The starting design was a nanobody (VHH) that sat against a YdhG-like domain-containing protein from Actinomycetes, with its framework resting on a target helix and its loops reaching over the neighbouring loop and strands.

Target sequence: MAQPTVEEFLADLQHPRADDVRRIRAAIMAGNAELTEHVKWKAPSFCSRGVDRVTFRLFPTDHLQLVFHRGVTPQDTEGFEFGDDAGLLRWVAPDRAVLTLGDPAEVAAQQQAIVALVNRWVAV

Starting nanobody sequence: QLQLVESGGGLVQAGGSLRLSCTASGSVNSMGWFRQGPGKEREFVAYIIVEDGSTYYADSVKGRFTISRDNAKNTLYLQMNSLKSEDTAVYYCAANDPRLYTGRLVWGKGTRVTVSS

All structures and binding outcomes described here were computed by prediction, and none was measured. Residues are numbered sequentially along each chain, not by an antibody scheme.

Binder F34, F44, Y47 and Y56 covered the target helix at A105, A108, A109, Q110 and Q112, and binder R42 formed a salt bridge with target D103. In and just after the binder's CDR3 loop, Y101 lay against target L89 and R90, G103 hydrogen-bonded to target T100 and Q110, and L105 and W107 held target E106. Binder N29 rested on the target loop at A86 and G87, while binder E51 and D52 sat near the similarly charged target D85.

The first variant combined E51→R and N96→R. Binder E51 had lain against target D85, and N96 had only grazed target A86, G87 and L88. The pair scored far below the starting design, which remained the incumbent. No reliable binding pose emerged. Arginine may have been too large for the space beside the target loop at position 96, although this variant could not separate the two mutations.

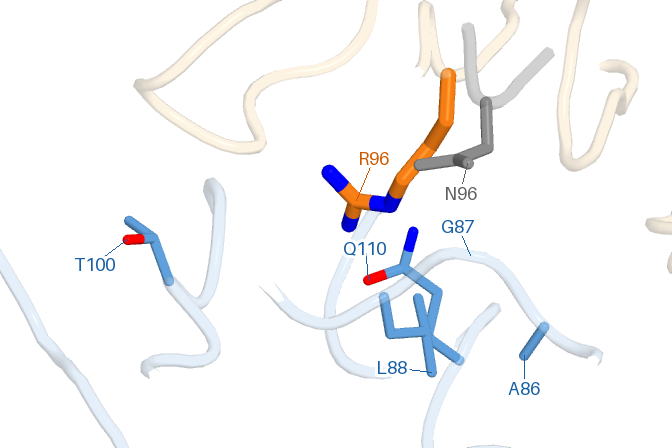
Binder N96→R near target A86, G87, L88, T100 and Q110, with the old side chain in gray, the new one in orange and target residues in blue. The close-ups each come from a single predicted structure, whose polar contacts are dashed; the text follows the consensus of the predictions, so the two can differ.

T102→V altered a CDR3 residue in light contact with target G87, L88 and T100. Predicted affinity decreased sharply, and the nanobody could no longer be placed with confidence. Valine has nearly the shape of threonine but carries a methyl in place of the hydroxyl, so that polar group may have helped to set the conformation of the loop.

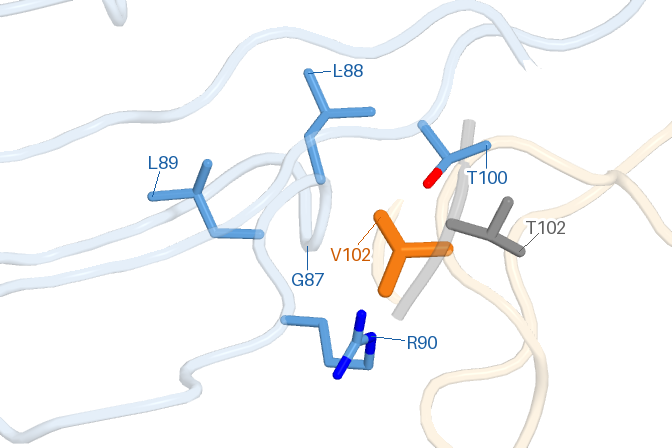
Binder T102→V beside target G87, L88, L89, R90 and T100.

N96→I put a branched hydrocarbon where the binder's asparagine had skimmed target A86, G87 and L88. This mutation was predicted to be severely damaging. It gave no dependable complex to inspect, but the backbone of a target loop offers polar groups that an amide can pair with and isoleucine cannot, which could account for the loss.

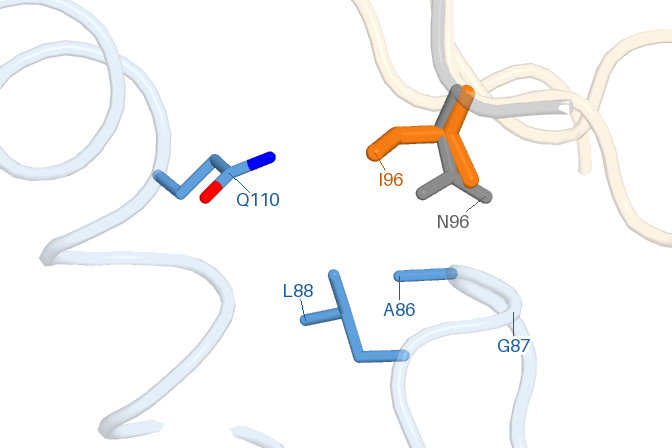
Binder N96→I laid onto the earlier design's pose, with target A86, G87, L88 and Q110.

D52→S replaced one of the binder's acidic residues near target D85. The variant scored above the starting design and became the incumbent. S52 itself made only marginal contact with D85, but binder I49 now packed against target D85 and A86, and binder Y56 reached target A113. Removing a negative charge probably eased repulsion and let this side of the nanobody settle closer.

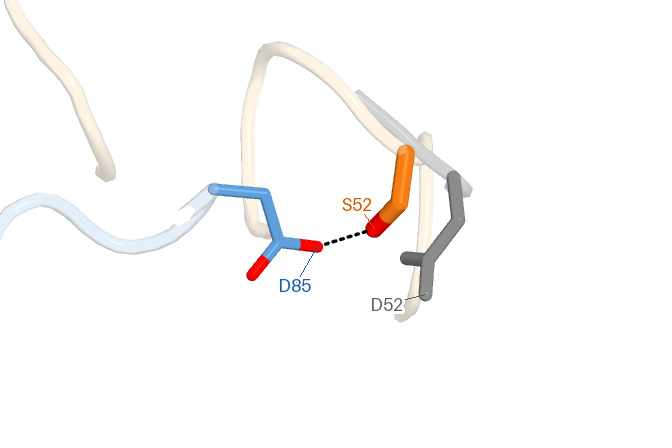
Binder D52→S next to target D85.

With S52 carried forward, N96→H placed an imidazole ring at the position that lightly touched target A86, G87 and L88. Predicted affinity decreased steeply, and the pose was uncertain. Histidine can form hydrogen bonds, so polarity alone seemed insufficient. Together with the arginine and isoleucine variants, this suggested a need for the small size and particular geometry of asparagine.

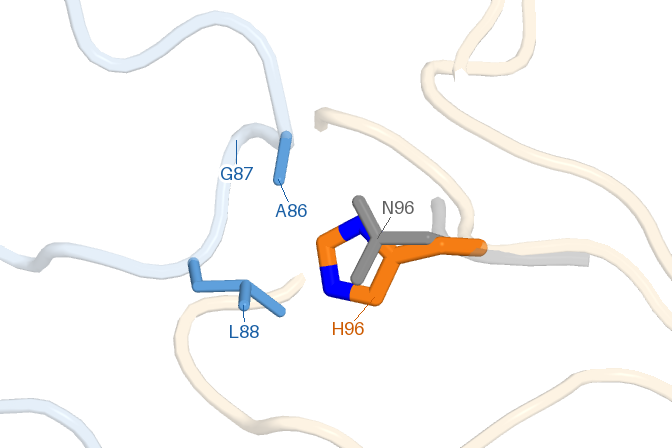
Binder N96→H beside target A86, G87 and L88.

I49→D changed the binder isoleucine that rested on target D85 and A86. It scored far below the incumbent and yielded no trustworthy pose. The mutation probably carried two costs, removing a nonpolar packing surface and bringing a carboxylate up against that of D85.

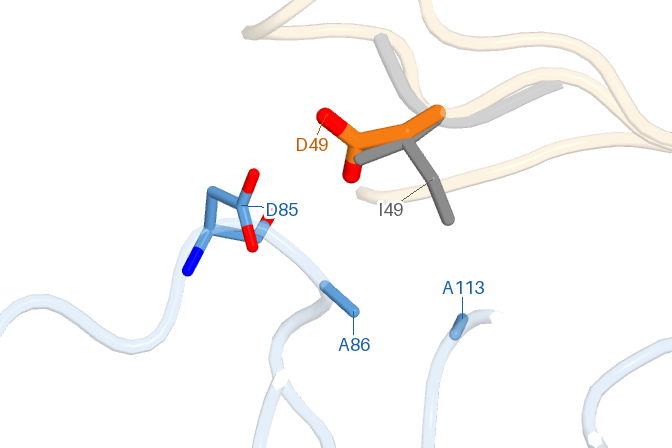
Binder I49→D superimposed on the earlier design's pose, with target D85, A86 and A113.

The next variant paired E51→R with Y56→Q. In the incumbent, E51 touched target D85, and Y56 lay across target Q112 and A113. Predicted affinity increased, and both mutations were kept. R51 formed a salt bridge with D85, while Q56 stayed against Q112 and hydrogen-bonded to the target backbone at A108 and Q112. A hydrogen bond from binder Y47 to target Q110 was lost. Either the complementary charge or the new bonds to the helix could have supplied the gain. The result also pointed to N96→R as the likelier cause of the first variant's decline.

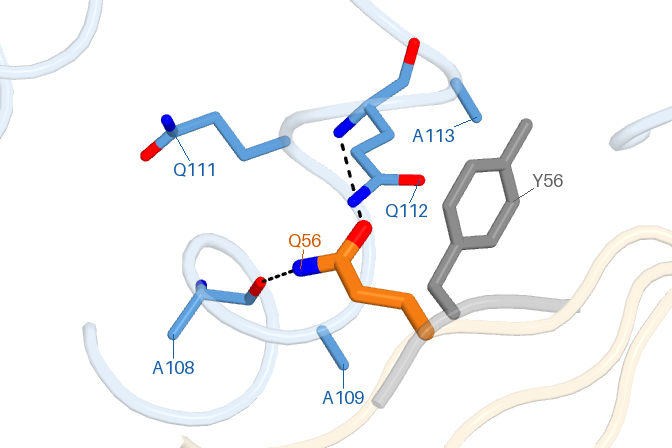
Binder Y56→Q against target A108, A109, Q111, Q112 and A113.

Y47→N and R51→N were then made together, replacing the binder ring that covered target A109 and Q110 and the arginine paired with target D85. The combination was predicted to be highly damaging, with no well-defined arrangement of the two chains. Both replacements were shorter and may have fallen short of their partners, but their separate costs could not be read from this variant.

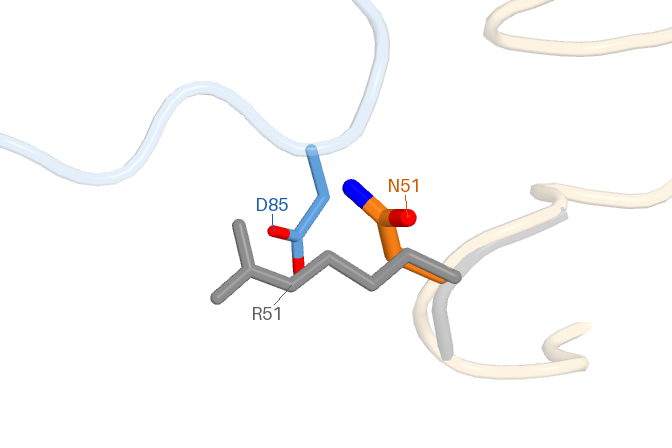
Binder R51→N laid onto the earlier design's pose, next to target D85.

Y47→L changed only the tyrosine over target A109 and Q110, leaving binder R51 in place. The variant scored far below the incumbent, and its placement on the target was unreliable. Hydrophobic character was apparently not enough at position 47. The broad, flat ring may have fitted the helix surface in a way that neither leucine nor asparagine could.

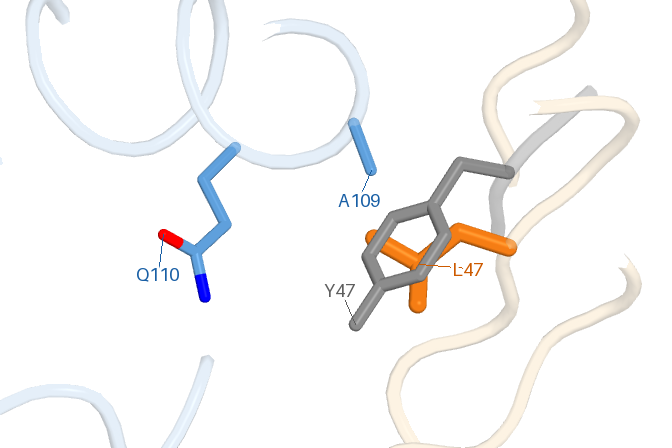
Binder Y47→L over target A109 and Q110.

Q56→Y restored the original tyrosine and was accompanied by Y101→S. Binder Q56 had bonded to the target backbone at A108 and Q112, and Y101 had leaned on target R90. There was a large decrease in predicted affinity. Y56 still touched Q112 but made neither backbone bond, and S101 scarcely reached R90. Although binder N96 gained packing against target G87, the hydrogen bonds from binder G103 to target T100 and from binder W107 to target E106 disappeared. Losing the ring at 101 may have loosened CDR3, with the reversion at 56 possibly adding to the cost.

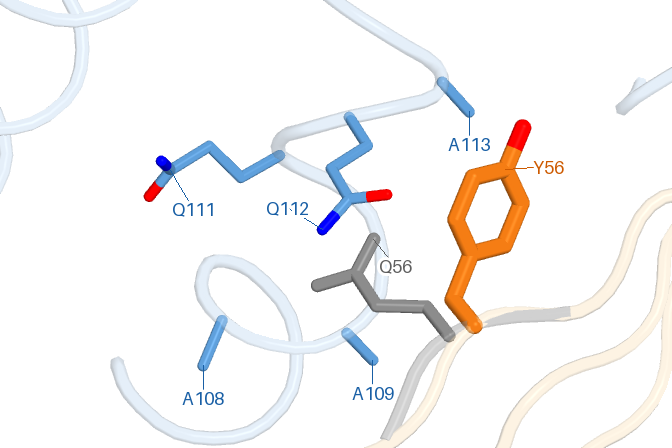
Binder Q56→Y alongside target A108, A109, Q111, Q112 and A113.

L105→R introduced a positive charge at a binder residue that packed against target E106 and hydrogen-bonded to it through its own backbone. The mutation was predicted to be strongly damaging, and no credible pose was found. An acidic neighbour did not guarantee a useful salt bridge, perhaps because the leucine's packing was what held the backbone in position for E106.

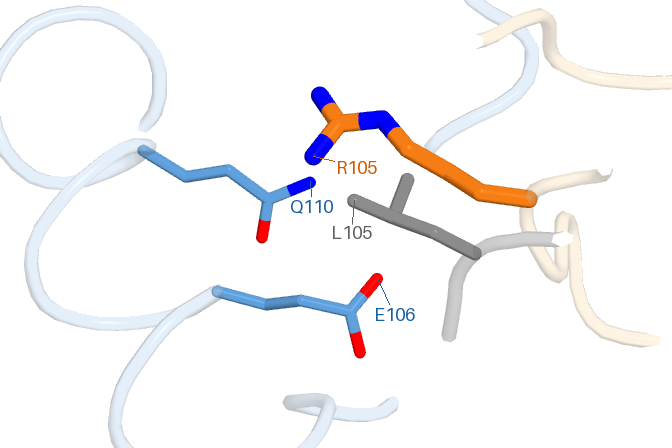
Binder L105→R near target E106 and Q110.

Another variant carried N29→Q and Y101→D. Binder N29 had rested on target A86 and G87, and Y101 on target R90. It scored below the incumbent. Q29 kept contact with G87 and bonded to the backbone of target D84, whereas D101 had no persistent partner. New hydrogen bonds joined binder S30 to the target A86 backbone and binder Y47 to target Q110. However, binder N96 lost its bond to the G87 backbone, and binder G103 lost its bonds to target T100 and Q110. As with serine at 101, the pattern suggested that CDR3 sat less well without a ring there, though neither variant isolated that change.

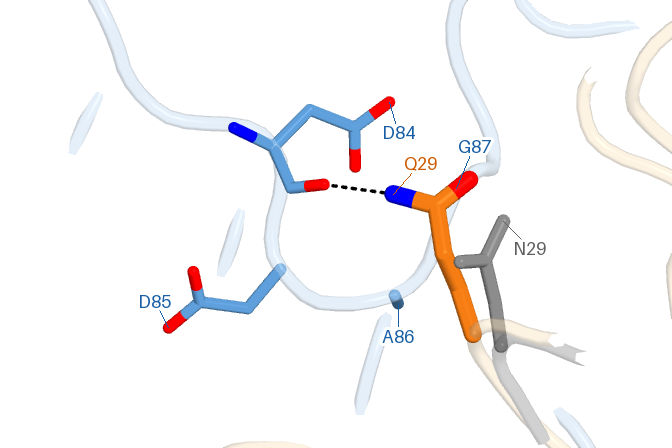
Binder N29→Q beside target D84, D85, A86 and G87.

P98→A altered a CDR3 proline that had no consistent contact with the target. It was predicted to be advantageous, and the variant became the incumbent. A98 made no lasting contact either, but binder T102 gained a backbone-to-backbone hydrogen bond with target G87, and binder R104 came to rest on target T100. Binder Q56 gave up its bond to the target Q112 backbone. The benefit was probably indirect, with the loop fitting the target more closely once it was free of proline's backbone restraint.

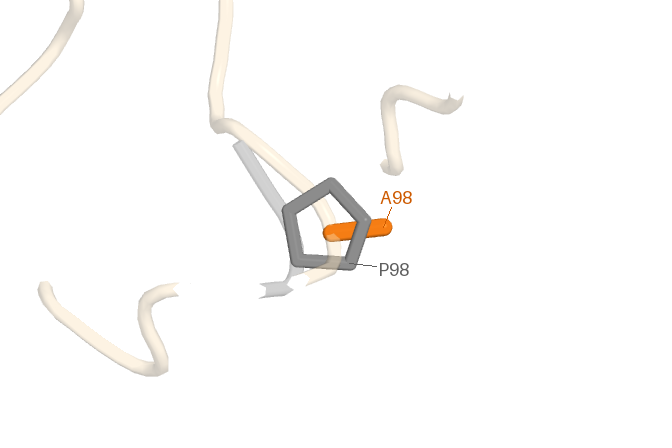
Binder P98→A, with no target residue close enough to be drawn.

R51→L exchanged the binder arginine that was salt-bridged to target D85 for an uncharged side chain. The change was predicted to be tolerated, scoring about level with the incumbent, and R51 was retained. L51 still packed against D85. The salt bridge therefore seemed dispensable, and any earlier benefit from E51→R may have come mainly from removing the acid.

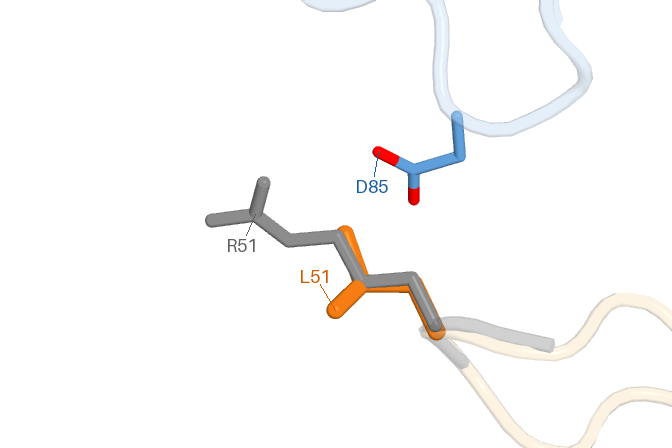
Binder R51→L next to target D85.

T102→V was made again, now in a design where the threonine's backbone bonded to that of target G87. Predicted affinity decreased greatly. V102 had no stable target contact, binder G103 lost its bonds to target T100 and Q110, and binder R104 came away from T100. A salt bridge from binder R42 to target E106 appeared, as did hydrogen bonds from binder Y47 to target Q110 and from binder Q56 to the target Q112 backbone, but these did not compensate. Valine has the same backbone groups as threonine, so the loss again suggested that the hydroxyl supported the shape of the loop.

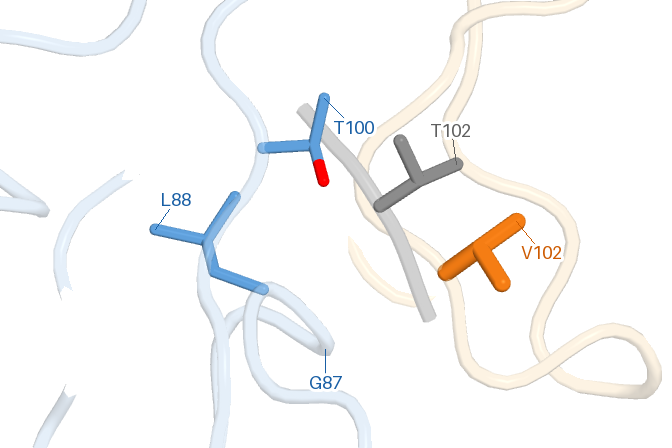
Binder T102→V with target G87, L88 and T100.

Y101→H and T102→L changed adjacent binder residues, the first lying against target R90 and the second bonded to the target G87 backbone. This variant scored below the incumbent and was not carried forward. H101 maintained the R90 contact, while L102 only brushed target G87, L88 and T100 and lacked the backbone bond. Binder R104 lost its packing on T100, and binder Q56 regained its bond to the target Q112 backbone. The contacts made position 102 the likelier source of the decline, but the histidine's share remained unknown.

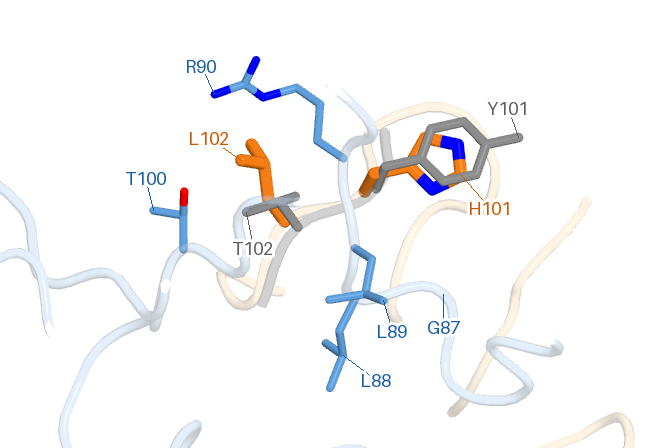
Binder Y101→H and T102→L near target G87, L88, L89, R90 and T100.

The best design overall carried E51→R, D52→S, Y56→Q and P98→A. It scored far above the starting design, and its interface was predicted with confidence.

Final nanobody sequence: QLQLVESGGGLVQAGGSLRLSCTASGSVNSMGWFRQGPGKEREFVAYIIVRSGSTQYADSVKGRFTISRDNAKNTLYLQMNSLKSEDTAVYYCAANDARLYTGRLVWGKGTRVTVSS

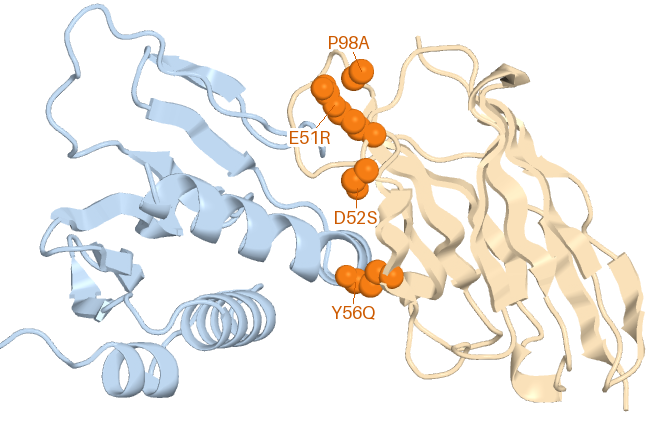
The whole final complex, with the target in pale blue, the binder in pale orange and the side chains that differ from the start as orange spheres.

Taken together, the predictions favored a binder that covered the target's alanine-rich helix with aromatic side chains. Tyrosine was preferred at binder position 47, and F34 and F44 packed alongside it, although those two were never varied. Glutamine at 56 offered hydrogen bonds to the same helix, but was never tested alone. Target E106 was held by binder L105 and W107, and leucine suited position 105 far better than arginine did. Around target D85, the predictions favored an absence of negative charge, with nonpolar isoleucine at binder position 49, arginine or leucine at 51, and a small neutral serine at 52.

Along the target's A86 and G87 loop and its T100 strand, the modelled interface relied heavily on hydrogen bonds to the backbone, and so apparently on the shape of CDR3. The favored binder loop had asparagine at 96, alanine in place of proline at 98, a ring at 101 against target R90, and threonine at 102, with G103 bonded to target T100 and Q110. The predictions argued against acids facing D85, loss of the ring at 47, and larger or more hydrophobic replacements for N96 and T102, even though both residues had hardly touched the target at the start.